# Side-chain replacements in an antibody against an Lrp/AsnC regulator

A tyrosine on a helix, flanked by acidic residues, marks this site on an Lrp/AsnC family transcriptional regulator from Falsirhodobacter. The binder is an antibody Fv.

Target sequence: MICVFVQFRCAPGKTYEVADAIYDREVVSELYSTSGEWDLMAKVYIPEGSDVGHWLSERLFDIPHIQRTLTTMTFKAF

Starting antibody: VH: QVQLQETGGGLVQPGASMKLSCKASGFEYDFQRMYWVRQRPGQGLEWVAWINLEIGLTDYNDKVKGRATITRDTSSNTAYLQMSSLTSEDTAVYYCARRQRGLAYWGQGTTVTVSS VL: DIVLTQTPLTLPVSPGQRATISCRASQSLYRIFGNLLQWYQQKPGQPPKLLVYWASRLASGVPARFSGSGSGTDFTLTIHPVEPEDFATYFCQQANFKSMTFGGGTKLEIK

Predicted structure:
Amino acid sequence: MICVFVQFRCAPGKTYEVADAIYDREVVSELYSTSGEWDLMAKVYIPEGSDVGHWLSERLFDIPHIQRTLTTMTFKAF
Amino acid sequence: QVQLQETGGGLVQPGASMKLSCKASGFEYDFQRMYWVRQRPGQGLEWVAWINLEIGLTDYNDKVKGRATITRDTSSNTAYLQMSSLTSEDTAVYYCARRQRGLAYWGQGTTVTVSS
Amino acid sequence: DIVLTQTPLTLPVSPGQRATISCRASQSLYRIFGNLLQWYQQKPGQPPKLLVYWASRLASGVPARFSGSGSGTDFTLTIHPVEPEDFATYFCQQANFKSMTFGGGTKLEIK
Repeated sequence: MICVFVQFRCAPGKTYEVADAIYDREVVSELYSTSGEWDLMAKVYIPEGSDVGHWLSERLFDIPHIQRTLTTMTFKAF
Repeated sequence: QVQLQETGGGLVQPGASMKLSCKASGFEYDFQRMYWVRQRPGQGLEWVAWINLEIGLTDYNDKVKGRATITRDTSSNTAYLQMSSLTSEDTAVYYCARRQRGLAYWGQGTTVTVSS
Repeated sequence: DIVLTQTPLTLPVSPGQRATISCRASQSLYRIFGNLLQWYQQKPGQPPKLLVYWASRLASGVPARFSGSGSGTDFTLTIHPVEPEDFATYFCQQANFKSMTFGGGTKLEIK
């Protein structure tokens, strides 16, 4: 499996609702609220050989009130 | 018609192994987790393990780590719980469950009795 | 791990009265989407039934006489008025992304 980090920018006042929906999908291993440009950060494990963008879109990015996302790929943990 | 069905319970001898099955049907998402929860006679509920049915990620209660293995068959939406080195402490009703906010869906349970 | 302690172990009440069941966590259950605390009802020979999720939200089809409250480490389930079908055992439960634990249970008994 590969590990990616996904950051979410939510519609004003909707961060709680988006976090609730993300949690309920059971595809993330960790979820945090964050300060600054982004509202939420998730750690996600994805099957190797997957189209990462498509996989995330089918399972997470259909959630209402997500305005922007940033996916950071990882290759090796130290 | 959302359903969870456990099978594989019965009487087993101490030190033996067991394999329980949980078949899911009618669920909207195939990528969510299947949970195993057990209940000893006259006692409370104890989480045993979960598996993500799509990707096969697992986790276990420390009390069963090293002697429990959870697997799945994605073509049949079935999860399996294997446990070895059974003792009387493993005598329980074993439920499988799925989450929708909390554990909203439960099977009827399968009873494992470990006799001395 | 998080330990959940329920009190009382047995709660005798009459139909029509109020029942209050307590659950205390060994550490805070508050997270970004609220308190990760559930309540279940279980009758003999049946699987548990989800009543309340995230401390205070009623599961689908649960009567309004059930309510959950609390925050952090101290939580309650209230039944008012108690109906004859409510005599059962009640469990609190916490879950995070990895594991879950249950309280020891409270048996609601007639009288």

Numbering runs sequentially along each chain. All structures and outcomes here are computed rather than measured, so real binding may differ. Each round starts from the best design so far, the baseline.

## Lysine in place of heavy-chain Arg33

What happens when one positive residue replaces another in CDR-H1? The design ranks lower. Arg33 rests against target Glu26 and hydrogen-bonds to it through its backbone. The lysine version cannot be placed reliably, leaving the cause unclear.

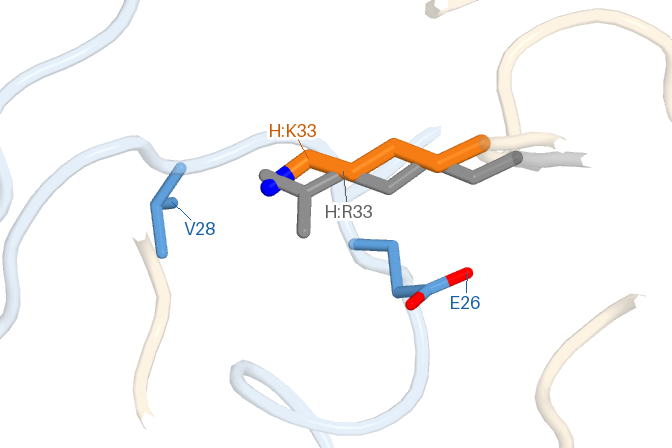
Lysine (orange) in place of heavy-chain Arg33 (gray), with target Glu26 and Val28 (blue). In every panel, a dashed line is a polar contact in that particular model; a bond that most other predictions lack is treated as absent in the text.

## Phenylalanine in place of light-chain Arg31

How does trading a charge for a ring in CDR-L1 fare? Predicted binding is improved, and this becomes the baseline. Arginine has no lasting target contact, whereas phenylalanine meets target Leu31, plausibly burying hydrophobic surface. Heavy-chain Tyr29 also gains a hydrogen bond to target Arg25.

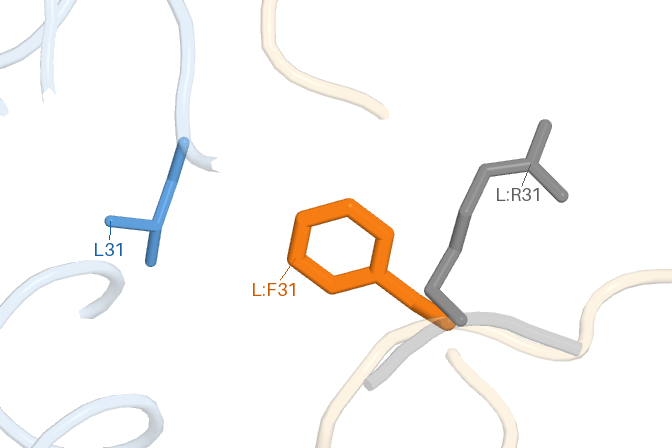
Phenylalanine in place of light-chain Arg31, with target Leu31.

## Tryptophan in place of light-chain Phe97

What does a larger ring do in CDR-L3? The modelled interaction gets weaker, so phenylalanine stays. Both rings lie against target Tyr23, Val28, Ser29 and Leu31, so the contacts do not explain the difference.

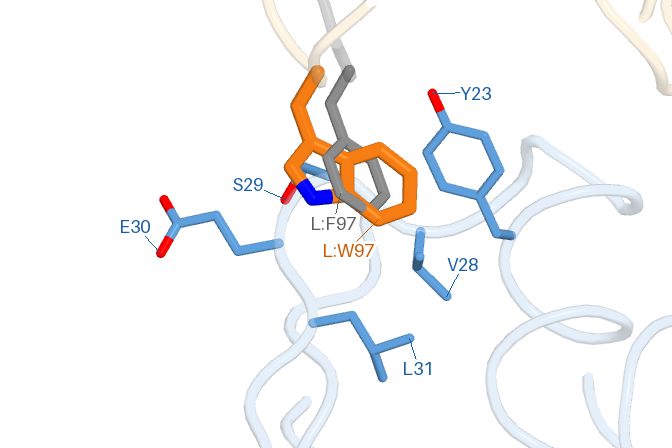
Tryptophan in place of light-chain Phe97, with target Tyr23 and Val28 through Leu31.

## Arginine in place of light-chain Asn96

What about a long, charged side chain next door? This design is expected to be a weaker binder. Asparagine grazes target Tyr23, while arginine finds no stable partner. Light-chain Leu36 and Phe97 both lose Tyr23, and Phe97 also loses target Val28, suggesting that arginine disturbs nearby packing.

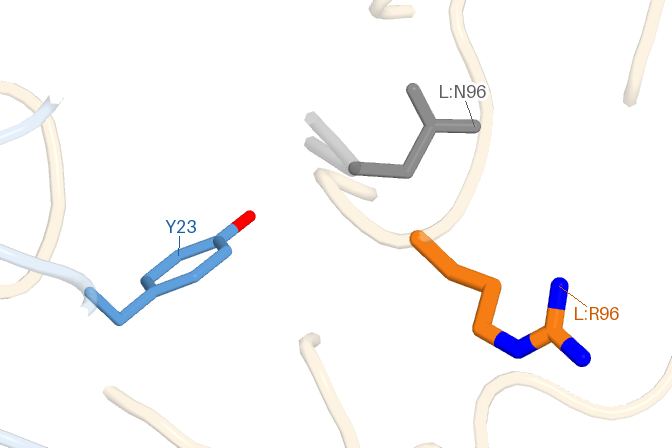
Arginine in place of light-chain Asn96, with target Tyr23.

## Threonine in place of heavy-chain Arg33

How does a short, branched residue fare at this CDR-H1 position? It ranks far lower, and arginine remains. Threonine may be too short to cover target Glu26 as arginine does, but there is no dependable structure to check this against.

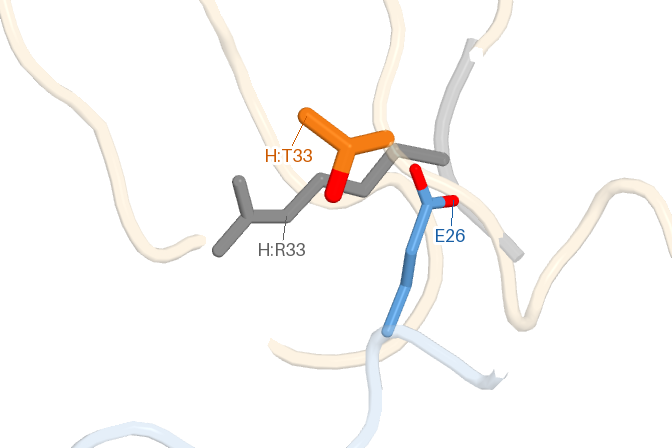
Threonine in place of heavy-chain Arg33, with target Glu26.

## Asparagine in place of heavy-chain Arg99

What follows from a smaller, neutral residue in CDR-H3? The design is predicted to bind more tightly and becomes the baseline. Arginine contacts target Tyr23 and forms salt bridges with Asp24 and Glu26. Asparagine still touches Glu26, but hydrogen-bonds to both the backbone and side chain of Asp24. A compact amide may fit these polar groups well enough to outweigh the lost charge pairing.

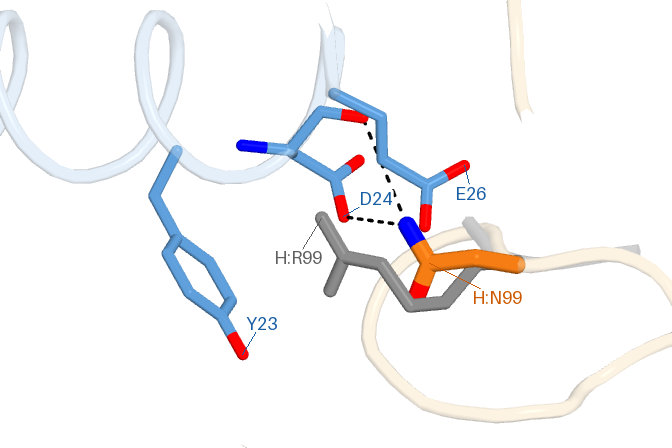
Asparagine in place of heavy-chain Arg99, with target Tyr23, Asp24 and Glu26.

## Methionine in place of heavy-chain Phe31

How does a flexible hydrophobic chain compare with this CDR-H1 ring? Predicted binding is sharply reduced. Phenylalanine spans target Arg25, Val27 and Arg59, while methionine misses Arg25. Heavy-chain Asn99 also loses its bond to the backbone of target Asp24. The broad, flat ring may steady this whole stretch.

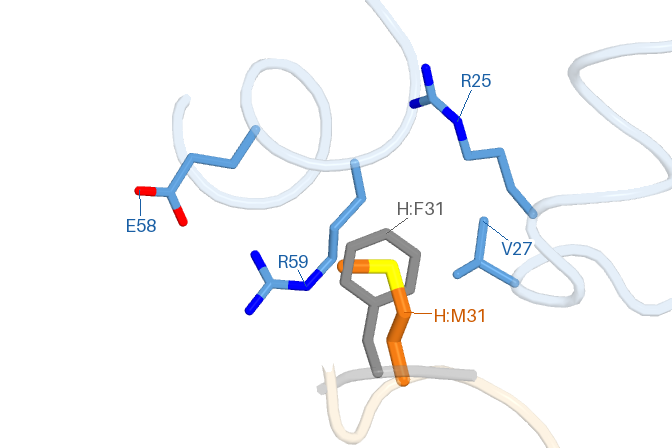
Methionine in place of heavy-chain Phe31, with target Arg25, Val27, Glu58 and Arg59.

## Arginine in place of heavy-chain Asn99, glutamate in place of heavy-chain Gln100

What if arginine returns to CDR-H3 with an acidic neighbour? The pair ranks lower and is dropped. Arginine recovers its salt bridges to target Asp24 and Glu26, at the cost of asparagine's hydrogen bonds. Glutamate, like glutamine, only brushes Asp24. Heavy-chain Arg101 gains a salt bridge to target Asp20, so extra charge pairs alone seem a poor guide.

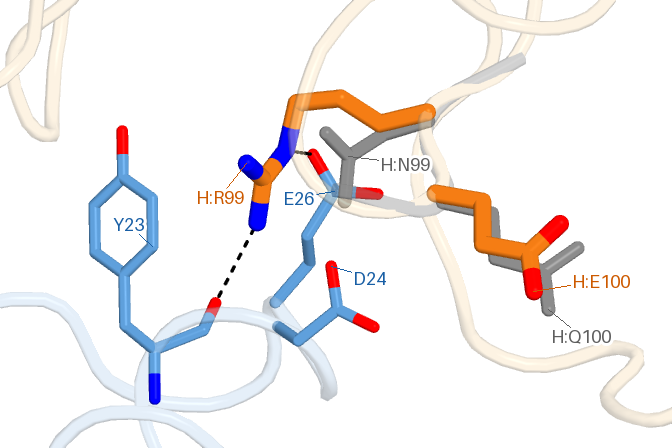
Arginine and glutamate in place of heavy-chain Asn99 and Gln100, with target Tyr23, Asp24 and Glu26.

## Isoleucine in place of heavy-chain Phe31, leucine in place of light-chain Ile32

What comes of hydrophobic swaps in both CDR-H1 and CDR-L1? The modelled interaction gets much weaker. Light-chain Ile32 nestles among target Tyr16, Ala19, Leu31, Tyr32, Ser33 and Leu40, and leucine holds none of them steadily. Heavy-chain position 31 loses target Arg25, as does heavy-chain Tyr29. Either replacement could be responsible, and neither is kept.

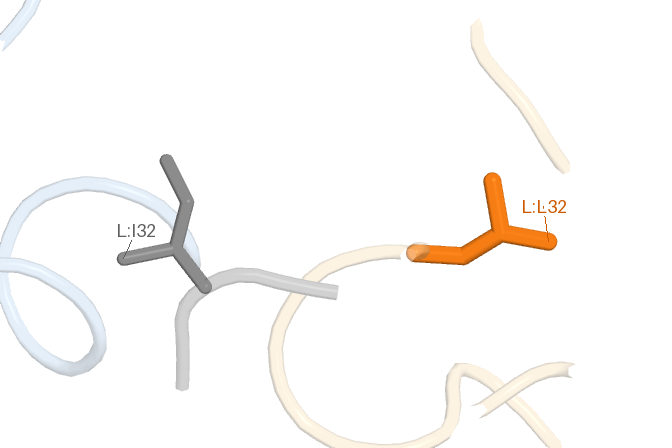
Leucine in place of light-chain Ile32, with the old binder laid onto the new pose and no target residue near enough to draw.

## Glutamate in place of heavy-chain Gln32, histidine in place of heavy-chain Arg33

How does shifting CDR-H1 toward negative charge play out? The design ranks far lower. The original residues hydrogen-bond to target Asp24 and Glu26, and the new pair yields no trustworthy arrangement. Repulsion from this acidic patch is possible, though the two effects cannot be separated.

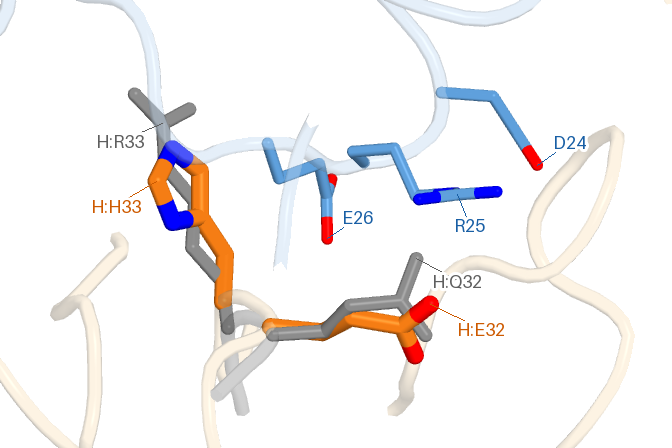
Glutamate and histidine in place of heavy-chain Gln32 and Arg33, with target Asp24, Arg25 and Glu26.

## Isoleucine in place of heavy-chain Phe31, proline in place of heavy-chain Ile55

And if the CDR-H1 isoleucine comes with a proline in CDR-H2? A much weaker binder is expected. Position 31 again loses target Arg25, and heavy-chain Asn99 its bond to the target Asp24 backbone. Proline keeps target Met1 and Pro47 but gives up Tyr45. The pattern echoes earlier losses of the ring, although proline may contribute.

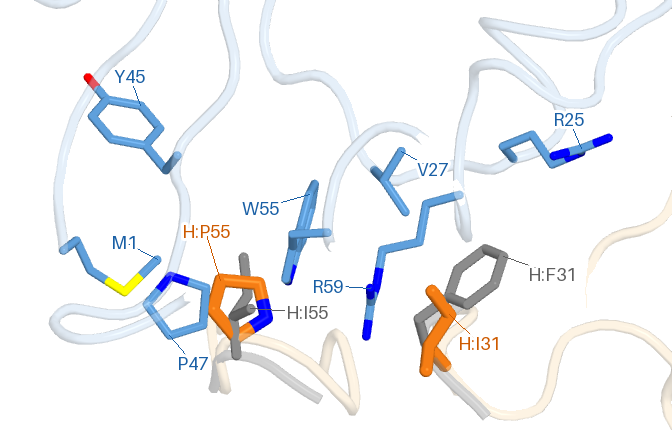
Isoleucine and proline in place of heavy-chain Phe31 and Ile55, with target residues including Met1, Arg25, Val27, Tyr45 and Pro47.

## Lysine in place of heavy-chain Glu28, aspartate in place of heavy-chain Gln100

What results from reversing a CDR-H1 charge while adding an acid to CDR-H3? Predicted binding is improved, and both enter the baseline. The contacts offer little explanation. Position 28 has no consistent target partner before or after, and aspartate puts a like charge near target Asp24, which glutamine only skims. Elsewhere, light-chain Phe97 gains target Glu30 and heavy-chain Leu57 loses target Tyr45.

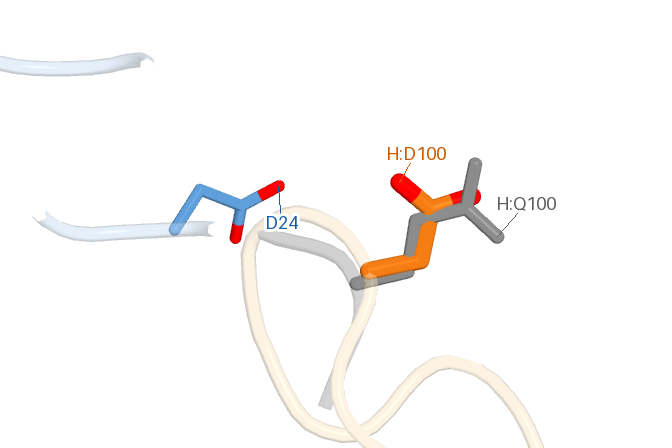
Aspartate in place of heavy-chain Gln100, with target Asp24.

## Tyrosine in place of light-chain Ile32

How does an aromatic residue do at this CDR-L1 position? The design is predicted to bind more weakly. Tyrosine retains target Leu31 and Tyr32 but loses Tyr16, Ser33 and Leu40, and light-chain Phe31 and Phe33 shed contacts too. The site appears to prefer isoleucine's compact, branched shape.

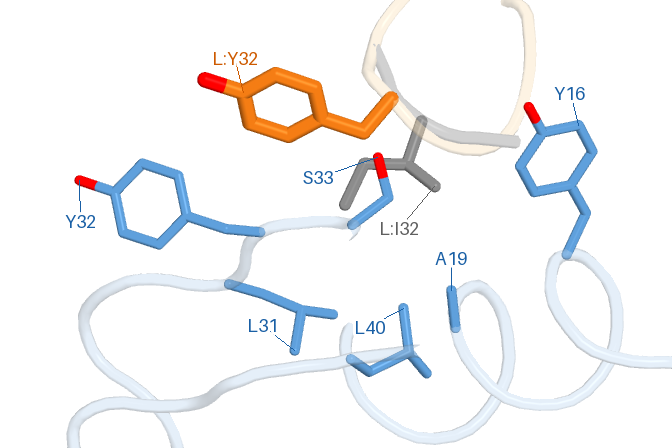
Tyrosine in place of light-chain Ile32, with target Tyr16, Ala19, Leu31, Tyr32, Ser33 and Leu40.

## Glutamine in place of heavy-chain Asp100, serine in place of light-chain Asn96

What happens when glutamine returns to CDR-H3 and a CDR-L3 residue shrinks? Predicted binding is greatly reduced, even though the like charge beside target Asp24 is gone. Serine, like asparagine, scarcely reaches target Tyr23. Light-chain Ile32 loses target Tyr16 and light-chain Phe97 loses target Glu30, but neither replacement can be singled out.

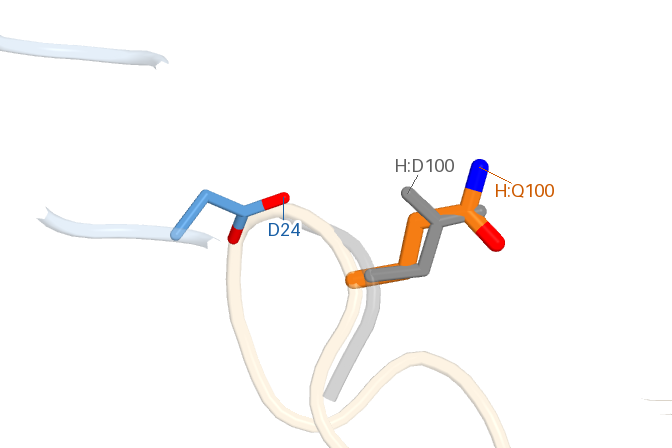
Glutamine in place of heavy-chain Asp100, with target Asp24.

## Lysine in place of heavy-chain Arg33, serine in place of heavy-chain Asn99

How does the CDR-H1 lysine fare alongside a CDR-H3 serine? Predicted binding is about unchanged, and the baseline stands. Here lysine reproduces arginine's contacts with target Glu26, while serine loses the hydrogen bonds to target Asp24. New packing, including heavy-chain Ile55 on target Trp55 and heavy-chain Arg101 on Asp24, may compensate. Lysine's effect seems to depend on its surroundings.

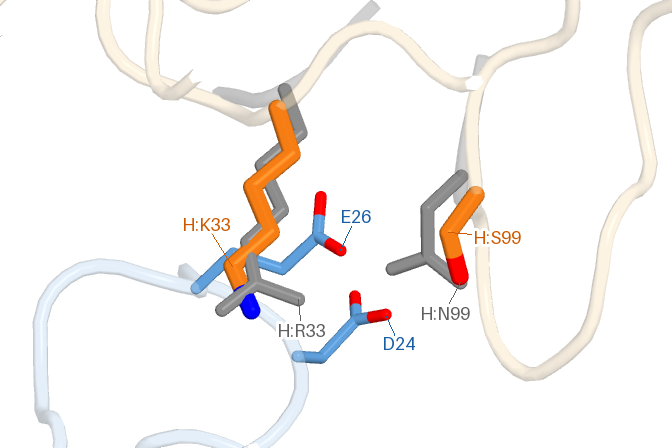
Lysine and serine in place of heavy-chain Arg33 and Asn99, with target Asp24 and Glu26.

## The resulting design

The best design ranks far higher than the start and has a confidently predicted interface. It carries light-chain Phe31 and heavy-chain Lys28, Asn99 and Asp100.

Final sequence: VH: QVQLQETGGGLVQPGASMKLSCKASGFKYDFQRMYWVRQRPGQGLEWVAWINLEIGLTDYNDKVKGRATITRDTSSNTAYLQMSSLTSEDTAVYYCARNDRGLAYWGQGTTVTVSS VL: DIVLTQTPLTLPVSPGQRATISCRASQSLYFIFGNLLQWYQQKPGQPPKLLVYWASRLASGVPARFSGSGSGTDFTLTIHPVEPEDFATYFCQQANFKSMTFGGGTKLEIK

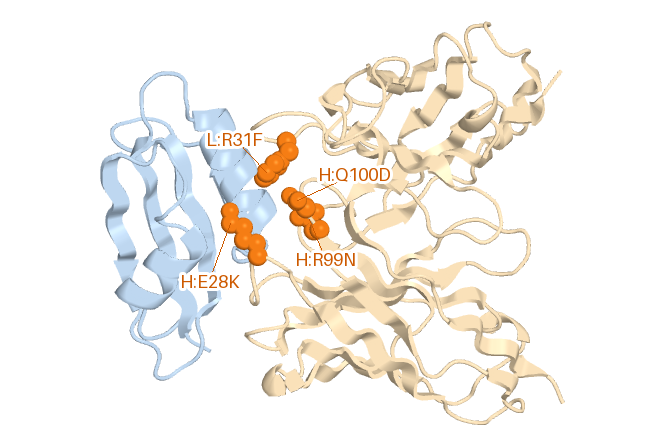
The final complex, with the target pale blue, the binder pale orange and the changed side chains as orange spheres.

## What this target wants

Along target Asp24 to Val27, the predictions favor a ring and well-placed hydrogen bonds from the heavy chain. Phe31 supplies the ring, Gln32 and Asn99 offer amides to target Asp24, and Arg33 and Tyr35 hold target Glu26. Heavy-chain Lys28 and Asp100 are favored as a pair, for unclear reasons.

Around target Tyr23 and Leu31, they favor hydrophobic light-chain packing, with phenylalanine at 31 and 97, isoleucine at 32, and the untested Phe33 alongside.

They argue against bulkier residues at light-chain 32, 96 and 97, an aliphatic residue at heavy-chain 31, a short one at heavy-chain 33, and choosing arginine at heavy-chain 99 simply because the target is acidic there.